# Antibody variants against a NIPSNAP domain-containing protein

The antibody Fv covered a mostly helical surface of its target, a NIPSNAP domain-containing protein, where small and hydrophobic residues lay among charged side chains and adjoining loops. Binding was never measured, and all structures and outcomes here were computed predictions.

Target sequence: MLVEQRTYWLKPGSVSTFLSLYEAEGLAIQAGALGRLLGYYFSETGDLNRVIQLWGFDSFEDRTRRKAILSGNPQWKSFVGRAGSMIERQSTELLTPAPFSPVS

Starting Fv: VH: QVQLVQSGAEVKKPGASVKVSCKAFGYTFTDDYIHWVRQAPGQGLEWVGWINPRRDRTRYAQKFQGRVTMTRDTSISTAYMELSRLRSDDTAVYYCARVTPVYFTRLGSWGQGTMVTVSS VL: DIQMTQSPSSVSASVGDRVTIACQASQYIFDELNWYQQRPGKAPQLLIYAASRLQSGVPSRFSGSGSGTDFTLTINSLQPEDFATYYCQQYYSLPWTFGGGTKLEIK

Modelled complex:
């Protein structure tokens, strides 16, 4: 399994608003396209105002295909258009689960 | 042994309201979403909406917006769906279904269904 | 809304037969399709997700195929417990929508 970690740095004070909008309008679309949500977190300490997501894929090819489905979805584009102003920075990292990870 | 147990059948007149309950067993109630789906007699399935029991957040299909209210009582692991201003075409079996966030689009564990009959 | 059209609406078959059921989406939905089985008087149960992937605990005689707009559920070597109604459901777009169902009856 391939794991993608996505991190958003949100505008200070916007984490709760972002999460509420995502749950209402983005979650079903992103989860449907990407298939496997392994975790969705926001920071309690350190760099505050971060949202951290973990997505599971069968392979790099599976990830490529599913990301294309998501990016082409009009309802996803609409959500991103509404939520994007709250995102100041983002990063994406590809990870391989360790053999003892609960998720593999 | 995940189980969802729904309240008994209801007979209502047009214009009334109905409240269906869905009690959860065998998992932590607040971890997962509860979806509601209905089926008119001899007809297909129709998605009504969902509730996040942890945050008391809901999403309704536009068709039901303004007539449906989904609530929960976390102390007794029970979700509720209330439908108001009932019409004869609301006659259906109403199902609750559990969805884990990991596989958010898979309606995997269903209640037994609650028949709601609306007759004048 | 995305309309899901199933065919046939009913089919008669015997134990041991192979049956195919079709589902067509009104727009391109990639592989974002579930199949459900509903036995008489029972709640629906998930069989197939992502068009072709078997849900845990579902017998391998069930298979799904297709992408885009045209999808097929196949049941090989029918068993007595397979006589039920089958529904496809798209999850590409909200609201989620279901096909009208295909009733599989014993001949």
């Amino acid at each position: 399994m391939l794991v993608e970690q996505r991190t958003y740095w949100l505008k200070p004070g916007s984490v709760s608003t972002f999460l509420s909008l995502y749950e209402a309008e983005g979650l079903a679309i992103q989860a449907g396209a990407l298939g496997r949500l392994l975790g969705y977190y926001f920071s309690e300490t350190g760099d505050l105002n971060r949202v951290i997501q973990l997505w599971g894929f069968d392979s790099f090819e599976d990830r490529t295909r599913r990301k294309a489905i998501l990016s082409g979805n009009p309802q996803w584009k609409s959500f991103v258009g509404r939520a994007g102003s709250m995102i100041e920075r983002q990063s994406t990292e590809l990870l391989t689960p360790a053999p003892f990870s609960p998720v593999s | 042994q995940v189980q969802l147990v729904q309240s008994g059948a209801e007979v209502k007149k047009p214009g009334a309201s109905v409240k269906v309950s869905c009690k959860a067993f065998g998992y932590t109630f607040t971890d997962d979403y509860i979806h509601w789906v209905r089926q008119a007699p001899g007809q297909g399935l129709e998605w009504v909406g969902w509730i996040n029991p942890r945050r008391d957040r809901t999403r309704y299909a536009q068709k039901f917006q303004g007539r449906v209210t989904m609530t929960r009582d976390t102390s007794i692991s029970t979700a509720y769906m209330e439908l108001s201003r009932l019409r004869s075409d609301d006659t259906a079996v109403y199902y609750c279904a559990r969805v884990t966030p990991v596989y958010f689009t898979r309606l995997g564990s269903w209640g037994q269904g609650t028949m709601v009959t609306v007759s004048s | 809304d995305i309309q899901m059209t199933q065919s046939p609406s009913s089919v008669s078959a015997s134990v041991g037969d192979r049956v195919t059921i079709a589902c067509q989406a009104s727009q391109y939905i990639f592989d974002e399709l579930n199949w459900y089985q509903q036995r008489p008087g029972k709640a629906p149960q998930l069989l197939i997700y992502a068009a072709s992937r078997l849900q845990s605990g579902v017998p391998s005689r069930f298979s799904g195929s297709g992408s885009g707009t045209d999808f097929t559920l196949t049941i090989n070597s029918l068993q007595p417990e397979d006589f039920a109604t089958y529904y496809c459901q798209q999850y590409y777009s909200l609201p989620w929508t279901f096909g009208g169902g295909t009733k599989l009856e014993i001949k």

Numbering is sequential along each chain. Binder residues are marked VH or VL, and unmarked residues belong to the target. Each round was compared with the parent sequence, the best design up to then.

## The VL contacts and the Arg36 loop

The first round put serine in place of VH Trp50, which lay against Glu23; leucine in place of VL Tyr92, which contacted Asn73; and phenylalanine in place of VL Trp96, which grazed Ala28. The modelled interface deteriorated sharply. No reliable pose emerged, perhaps because the large aromatics had supported the binding loops.

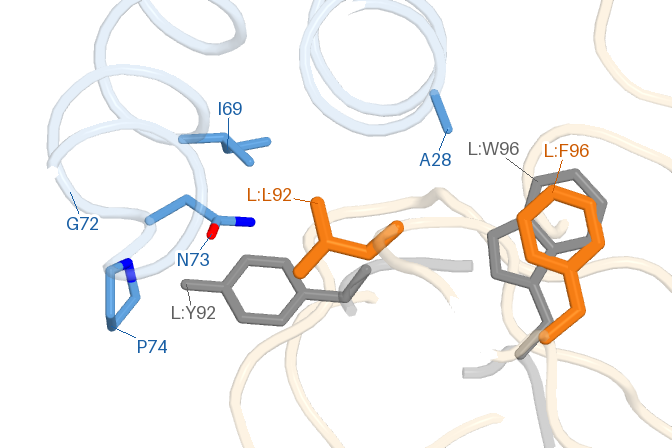
Leucine in place of VL Tyr92 and phenylalanine in place of VL Trp96, overlaid on the parent pose near Ala28 and Asn73, with old side chains gray, new ones orange and target residues blue. These views use one predicted model apiece and draw its polar contacts as dashes; the text goes by what most predictions agree on, which may be fewer bonds.

Next came aspartate in place of VL Arg53, which paired with Asp58 but sat near Arg66; phenylalanine in place of VL Tyr91, against Gly32; and isoleucine in place of VL Ser93, hydrogen-bonded to Gln75. This variant was more likely to bind, by the model, and became the parent sequence. VL Ile93 covered Pro74 and Gln75, VL Leu94 reached Ile29, VL Phe91 stayed on Gly32, and VL Asp53 had no lasting partner. Added hydrophobic packing may have contributed.

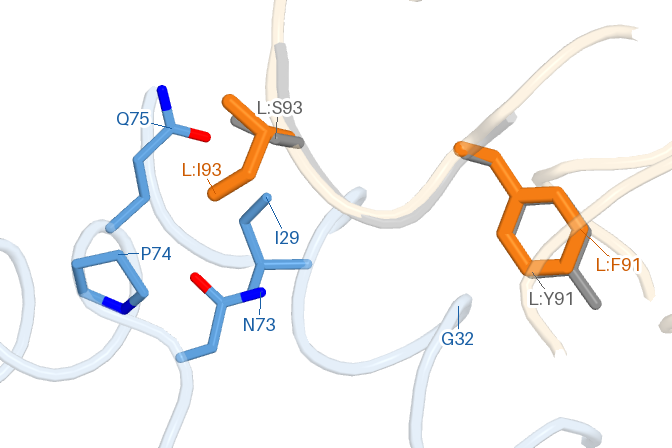
Isoleucine in place of VL Ser93 and phenylalanine in place of VL Tyr91, with Gly32, Pro74 and Gln75.

Methionine was tried in place of VH Val102, whose backbone hydrogen-bonded to that of Leu37. The modelled interface improved, and the mutation was kept. Methionine preserved the bond and rested against Arg36 and Leu37, probably thanks to its longer reach.

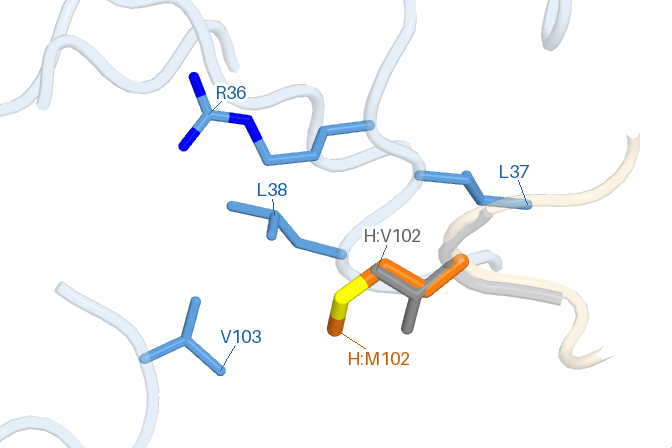
Methionine in place of VH Val102, with Arg36 and Leu37.

Serine then went back in place of VL Ile93, which covered Pro74 and Gln75. This was expected to hurt badly. Serine held no stable contact, the pose shifted, and VL Glu32 lost its bond to the Ala33 backbone, suggesting that isoleucine helped anchor the Fv.

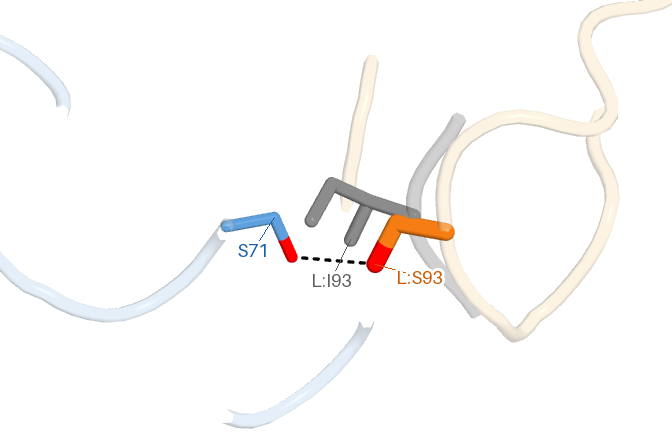
Serine in place of VL Ile93 near Ser71, with the parent overlaid on the new pose.

## Around Glu23 and Asn73

One round combined phenylalanine in place of VH Asn52, aspartate in place of VL Glu32 and phenylalanine in place of VL Tyr92. The old residues hydrogen-bonded to Glu23, Ala33 and Asn73, respectively. By the model, binding became far less likely. The first two bonds vanished and VH Tyr33 lost Glu23, although VL Phe92 retained Asn73 and added Ile69. The lost polar contacts probably mattered.

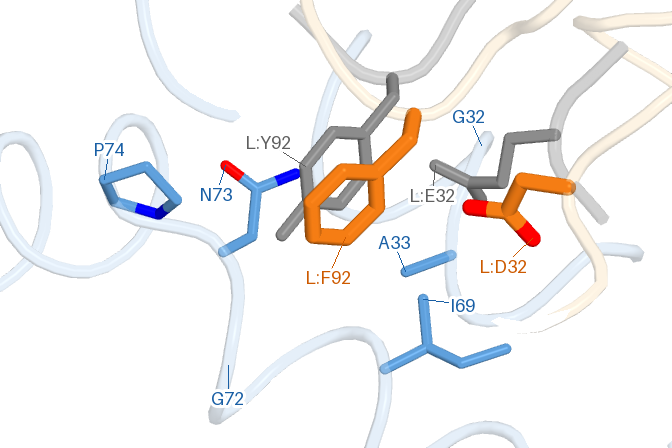
Phenylalanine in place of VL Tyr92 and aspartate in place of VL Glu32, with Ala33, Ile69 and Asn73.

Threonine in place of VH Arg57, which contacted Ser20 and Glu23, accompanied leucine in place of VH Arg106, which brushed Gly35, and isoleucine in place of VL Leu94, which lay on Ala28 and Ile29. The modelled interface deteriorated. VH Thr57 and VH Arg55 bonded to Glu23, apparently without making up for lost contacts with Ser20, Ala28 and Leu37.

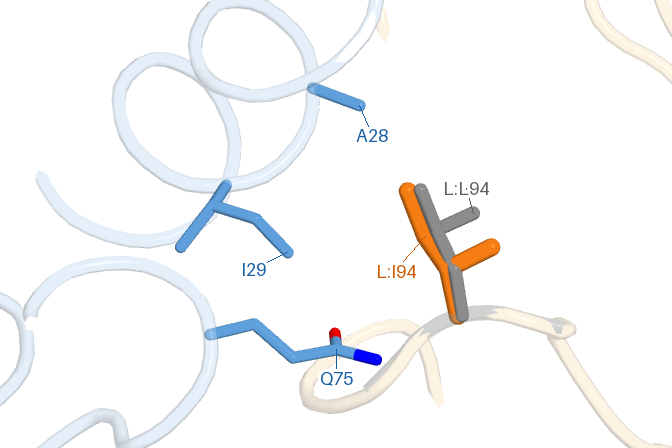
Isoleucine in place of VL Leu94, with Ala28, Ile29 and Gln75.

The next variant had lysine in place of VH Tyr33, a partner of Glu23; tryptophan in place of VH Tyr103, against Arg36; and leucine in place of VH Phe104, on Leu27 and Ala28. It was much less likely to bind, by the model. It could not be placed reliably, leaving the cause unresolved.

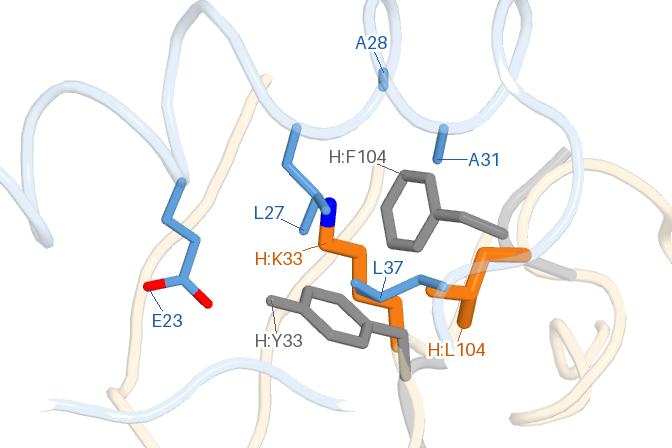
Leucine in place of VH Phe104 and lysine in place of VH Tyr33, overlaid on the parent pose near Glu23 and Leu27.

Tryptophan in place of VH Tyr33 and asparagine in place of VH Arg57 altered partners of Glu23, while tryptophan in place of VL Tyr92 altered one of Asn73. Together they were expected to hurt. VH Trp33 reached Leu27 and VL Trp92 spread over Ile69, Gly72 and Pro74. That packing may not have repaid the loss of the VH Tyr33 bond to Glu23, the Ser20 bond and the VH Phe104 contact with Ala28.

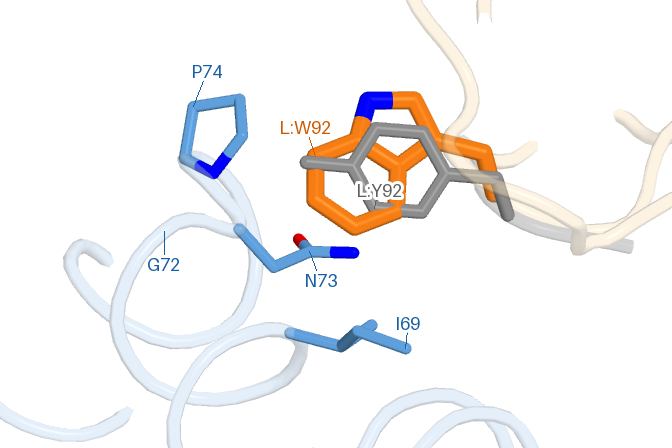
Tryptophan in place of VL Tyr92, with Ile69, Asn73 and Pro74.

## CDR-H3 and the surrounding contacts

Glycine was put in place of VH Met102, which touched Arg36 and Leu37, with methionine in place of both VH Tyr103, on Arg36, and VL Phe30, on Ile69. The modelled interface deteriorated greatly. Both methionines kept those partners, but glycine retained only the backbone bond. Reduced packing and a looser loop were plausible causes.

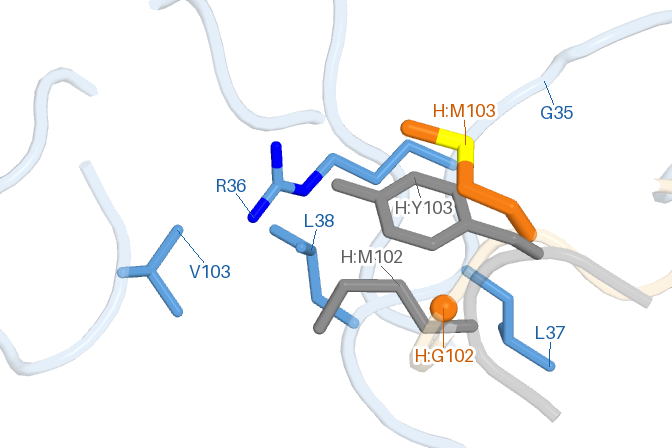
Glycine in place of VH Met102 and methionine in place of VH Tyr103, with Arg36 and Leu37.

Another round introduced histidine in place of VH Asn52, bonded to Glu23; glutamate in place of VH Thr105, which skimmed Ala28 and Gly32; and leucine in place of VL Phe91, on Gly32. The model rated binding far less likely and gave no dependable pose. A charge beside small nonpolar residues may have been costly.

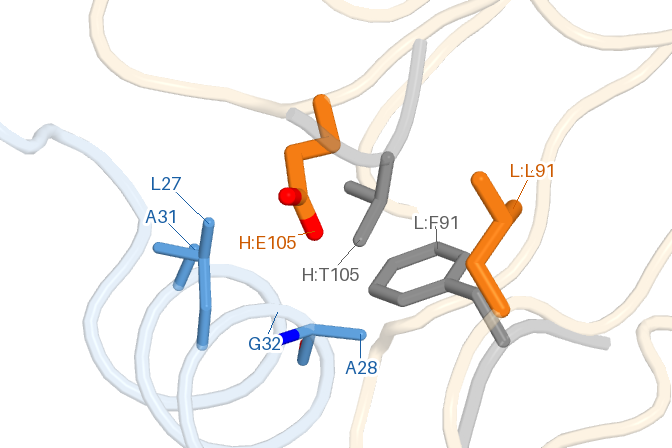
Glutamate in place of VH Thr105 and leucine in place of VL Phe91, overlaid on the parent pose near Ala28 and Gly32.

Asparagine was tested in place of VH Tyr33, VH Tyr103 and VL Asp31, the respective partners of Glu23, Arg36 and Arg65. The combination was expected to hurt severely. Its pose was uncertain, possibly because two rings and a salt-bridging charge were removed together.

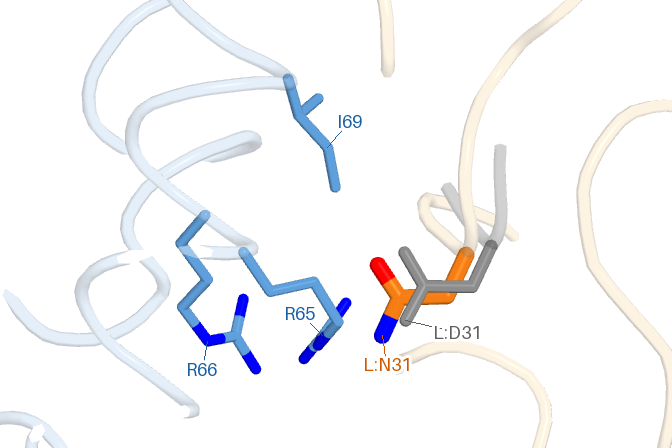
Asparagine in place of VL Asp31, overlaid on the parent pose near Arg65.

Tyrosine in place of VH Arg55, which grazed Phe42, came with leucine in place of VH Arg57, bonded to Ser20, and serine in place of VH Tyr103, on Arg36. The modelled interface deteriorated markedly. The new residues made little or no contact, the pose moved, and VH Met102 lost Leu37, consistent with weakened anchoring of both loops.

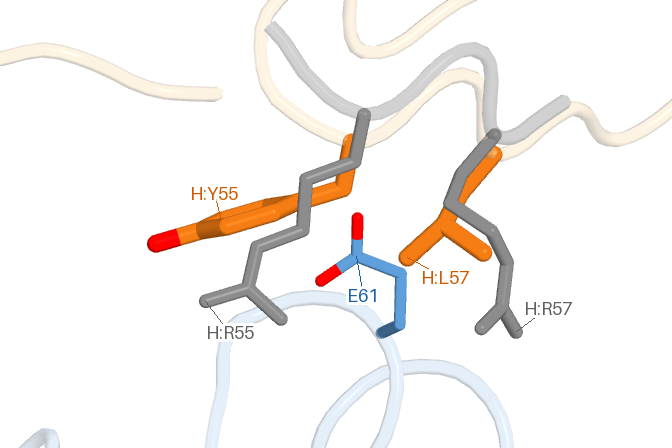
Leucine in place of VH Arg57 and tyrosine in place of VH Arg55 near Glu61, with the parent overlaid on the new pose.

The following round put glutamate in place of VH Met102, on Arg36 and Leu37; tyrosine in place of VL Phe30, on Ile69; and arginine in place of VL Asp53, which lacked a partner. These mutations were expected to help, and all entered the parent sequence. VH Glu102 formed a salt bridge with Arg36 and kept the Leu37 backbone bond, while VH Tyr103 gained a hydrogen bond to Arg36. VL Tyr30 stayed on Ile69, and VL Arg53 paired with Asp58 again, despite nearby Arg66. Better charge matching was a likely reason, though no mutation was isolated.

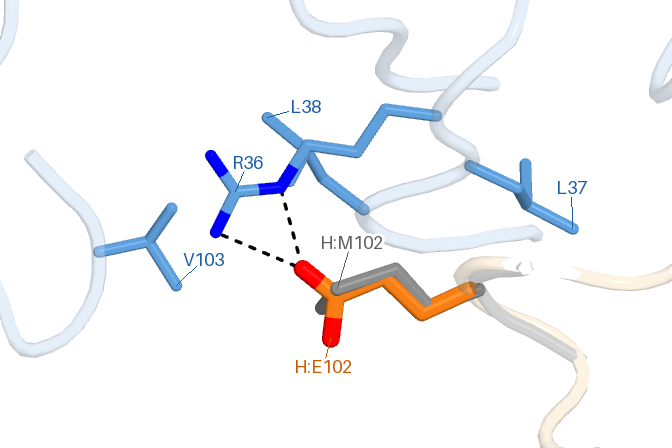
Glutamate in place of VH Met102, with Arg36 and Leu37.

## The helix from Glu23 to Gly32

Lysine was placed alone in place of VH Phe104, which covered Leu27 and Ala28. Binding became less likely, by the model. Lysine lay along Leu27 and Ala31, while VH Tyr33 lost a contact it made with Leu27 in the parent sequence. This nonpolar patch seemed to prefer a ring to a charge.

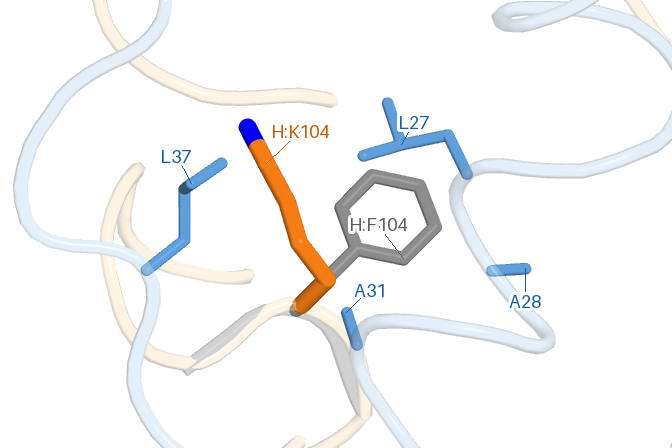
Lysine in place of VH Phe104, with Leu27, Ala28 and Ala31.

Lysine in place of VH Tyr33 exchanged a ring that hydrogen-bonded to Glu23 and touched Leu27. The modelled interface deteriorated steeply. Lysine formed a salt bridge with Glu23 but missed Leu27, suggesting that opposite charge could not replace tyrosine's combined bonding and packing.

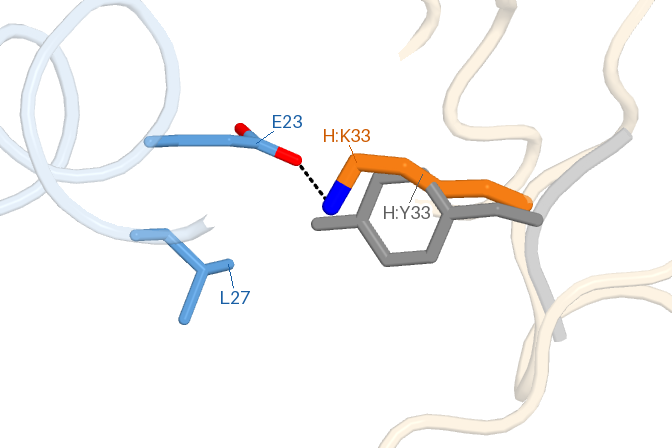
Lysine in place of VH Tyr33, with Glu23 and Leu27.

Leucine went in place of VL Glu32, which by now rested on target Gly32. The predicted likelihood of binding was about the same, and the parent sequence stayed. Leucine touched Gly32 and Ile69, while VL Tyr92 traded Pro74 for Ile69. The charge therefore appeared dispensable.

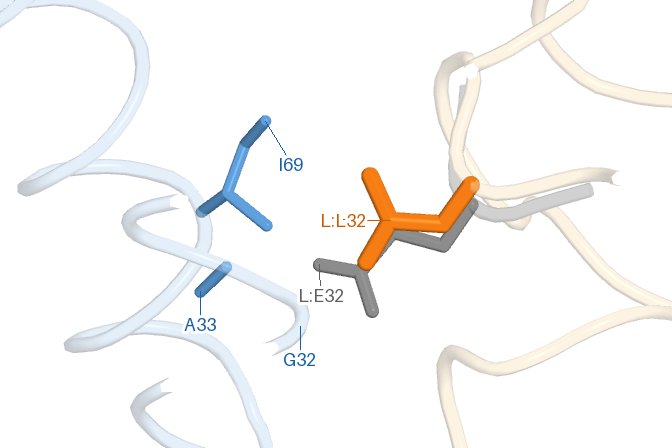
Leucine in place of VL Glu32, with target Gly32 and Ile69.

## CDR-L3 at Gln75 and the VH loops

Threonine in place of both VH Arg57, bonded to Ser20, and VH Arg106, which brushed Gly35, joined tyrosine in place of VL Ile93, on Pro74 and Gln75. The set was expected to hurt. VL Tyr93 kept those partners and VH Thr57 bonded to Glu23 instead. However, VH Glu102 lost its salt bridge and backbone bond, which may explain the decline.

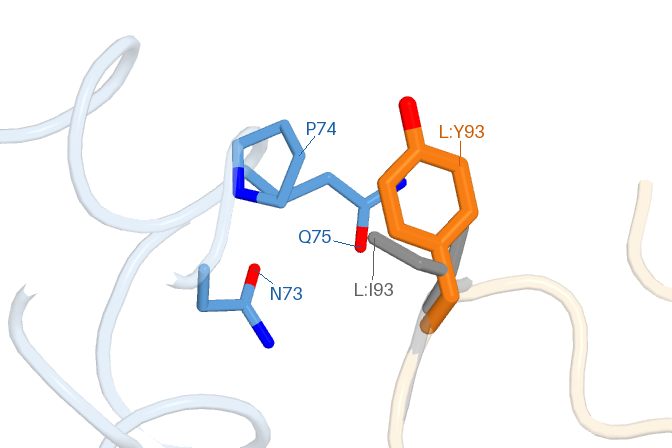
Tyrosine in place of VL Ile93, with Pro74 and Gln75.

Glutamine in place of VH Arg59, bonded to the Ala24 backbone, was combined with phenylalanine in place of VH Tyr103, bonded to Arg36, and aspartate in place of VL Leu94, which contacted Ala28 and Gln75. The variant was far less likely to bind, by the model. No trustworthy pose resulted; a carboxylate facing Ala28 and lost hydrogen bonds were possible causes.

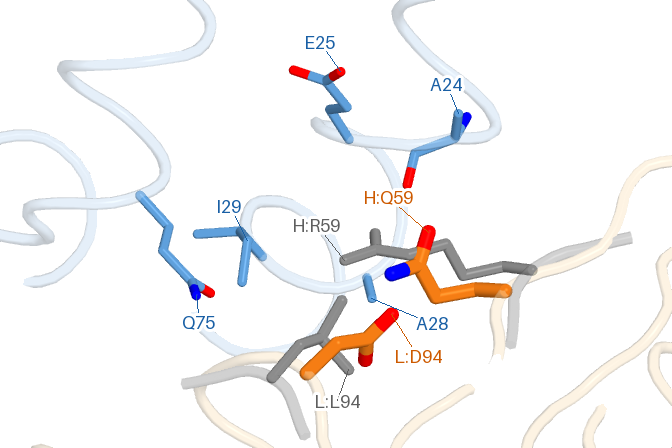
Aspartate in place of VL Leu94 and glutamine in place of VH Arg59, overlaid on the parent pose near Ala24, Ala28 and Gln75.

## The whole interface

The best design carried glutamate in place of VH Val102, tyrosine in place of VL Phe30, phenylalanine in place of VL Tyr91 and isoleucine in place of VL Ser93. Its interface was confidently predicted, and by the model it was far more likely to bind than the start.

Best Fv: VH: QVQLVQSGAEVKKPGASVKVSCKAFGYTFTDDYIHWVRQAPGQGLEWVGWINPRRDRTRYAQKFQGRVTMTRDTSISTAYMELSRLRSDDTAVYYCARVTPEYFTRLGSWGQGTMVTVSS VL: DIQMTQSPSSVSASVGDRVTIACQASQYIYDELNWYQQRPGKAPQLLIYAASRLQSGVPSRFSGSGSGTDFTLTINSLQPEDFATYYCQQFYILPWTFGGGTKLEIK

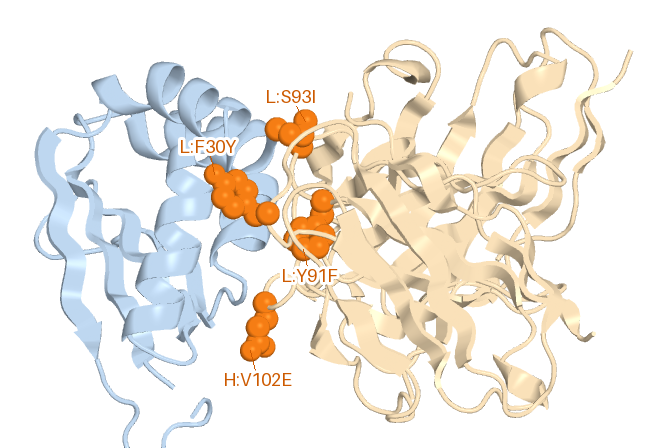
The final complex, with the target pale blue, the binder pale orange and side chains differing from the start as orange spheres.

The clearest preferences in the predictions came from single mutations: isoleucine over serine at VL 93, against Pro74 and Gln75; tyrosine over lysine at VH 33, against Glu23 and Leu27; and phenylalanine over lysine at VH 104, against Leu27 and Ala28. At VH 102, they favored a side chain long enough to reach Arg36, methionine or glutamate, with the Leu37 backbone bond intact. VL 32 accepted either glutamate or leucine.

Less directly, the predictions favored keeping VH Tyr103 on Arg36, a hydrophobic VL Leu94 on Ala28, the hydrogen bonds of VH Asn52, VH Arg57 and VH Arg59, and charged partners for Arg65 and Asp58. They argued against shrinking the anchoring side chains, putting charges on the Leu27–Ala28 patch, or trading hydrogen bonds around Glu23 for bulk.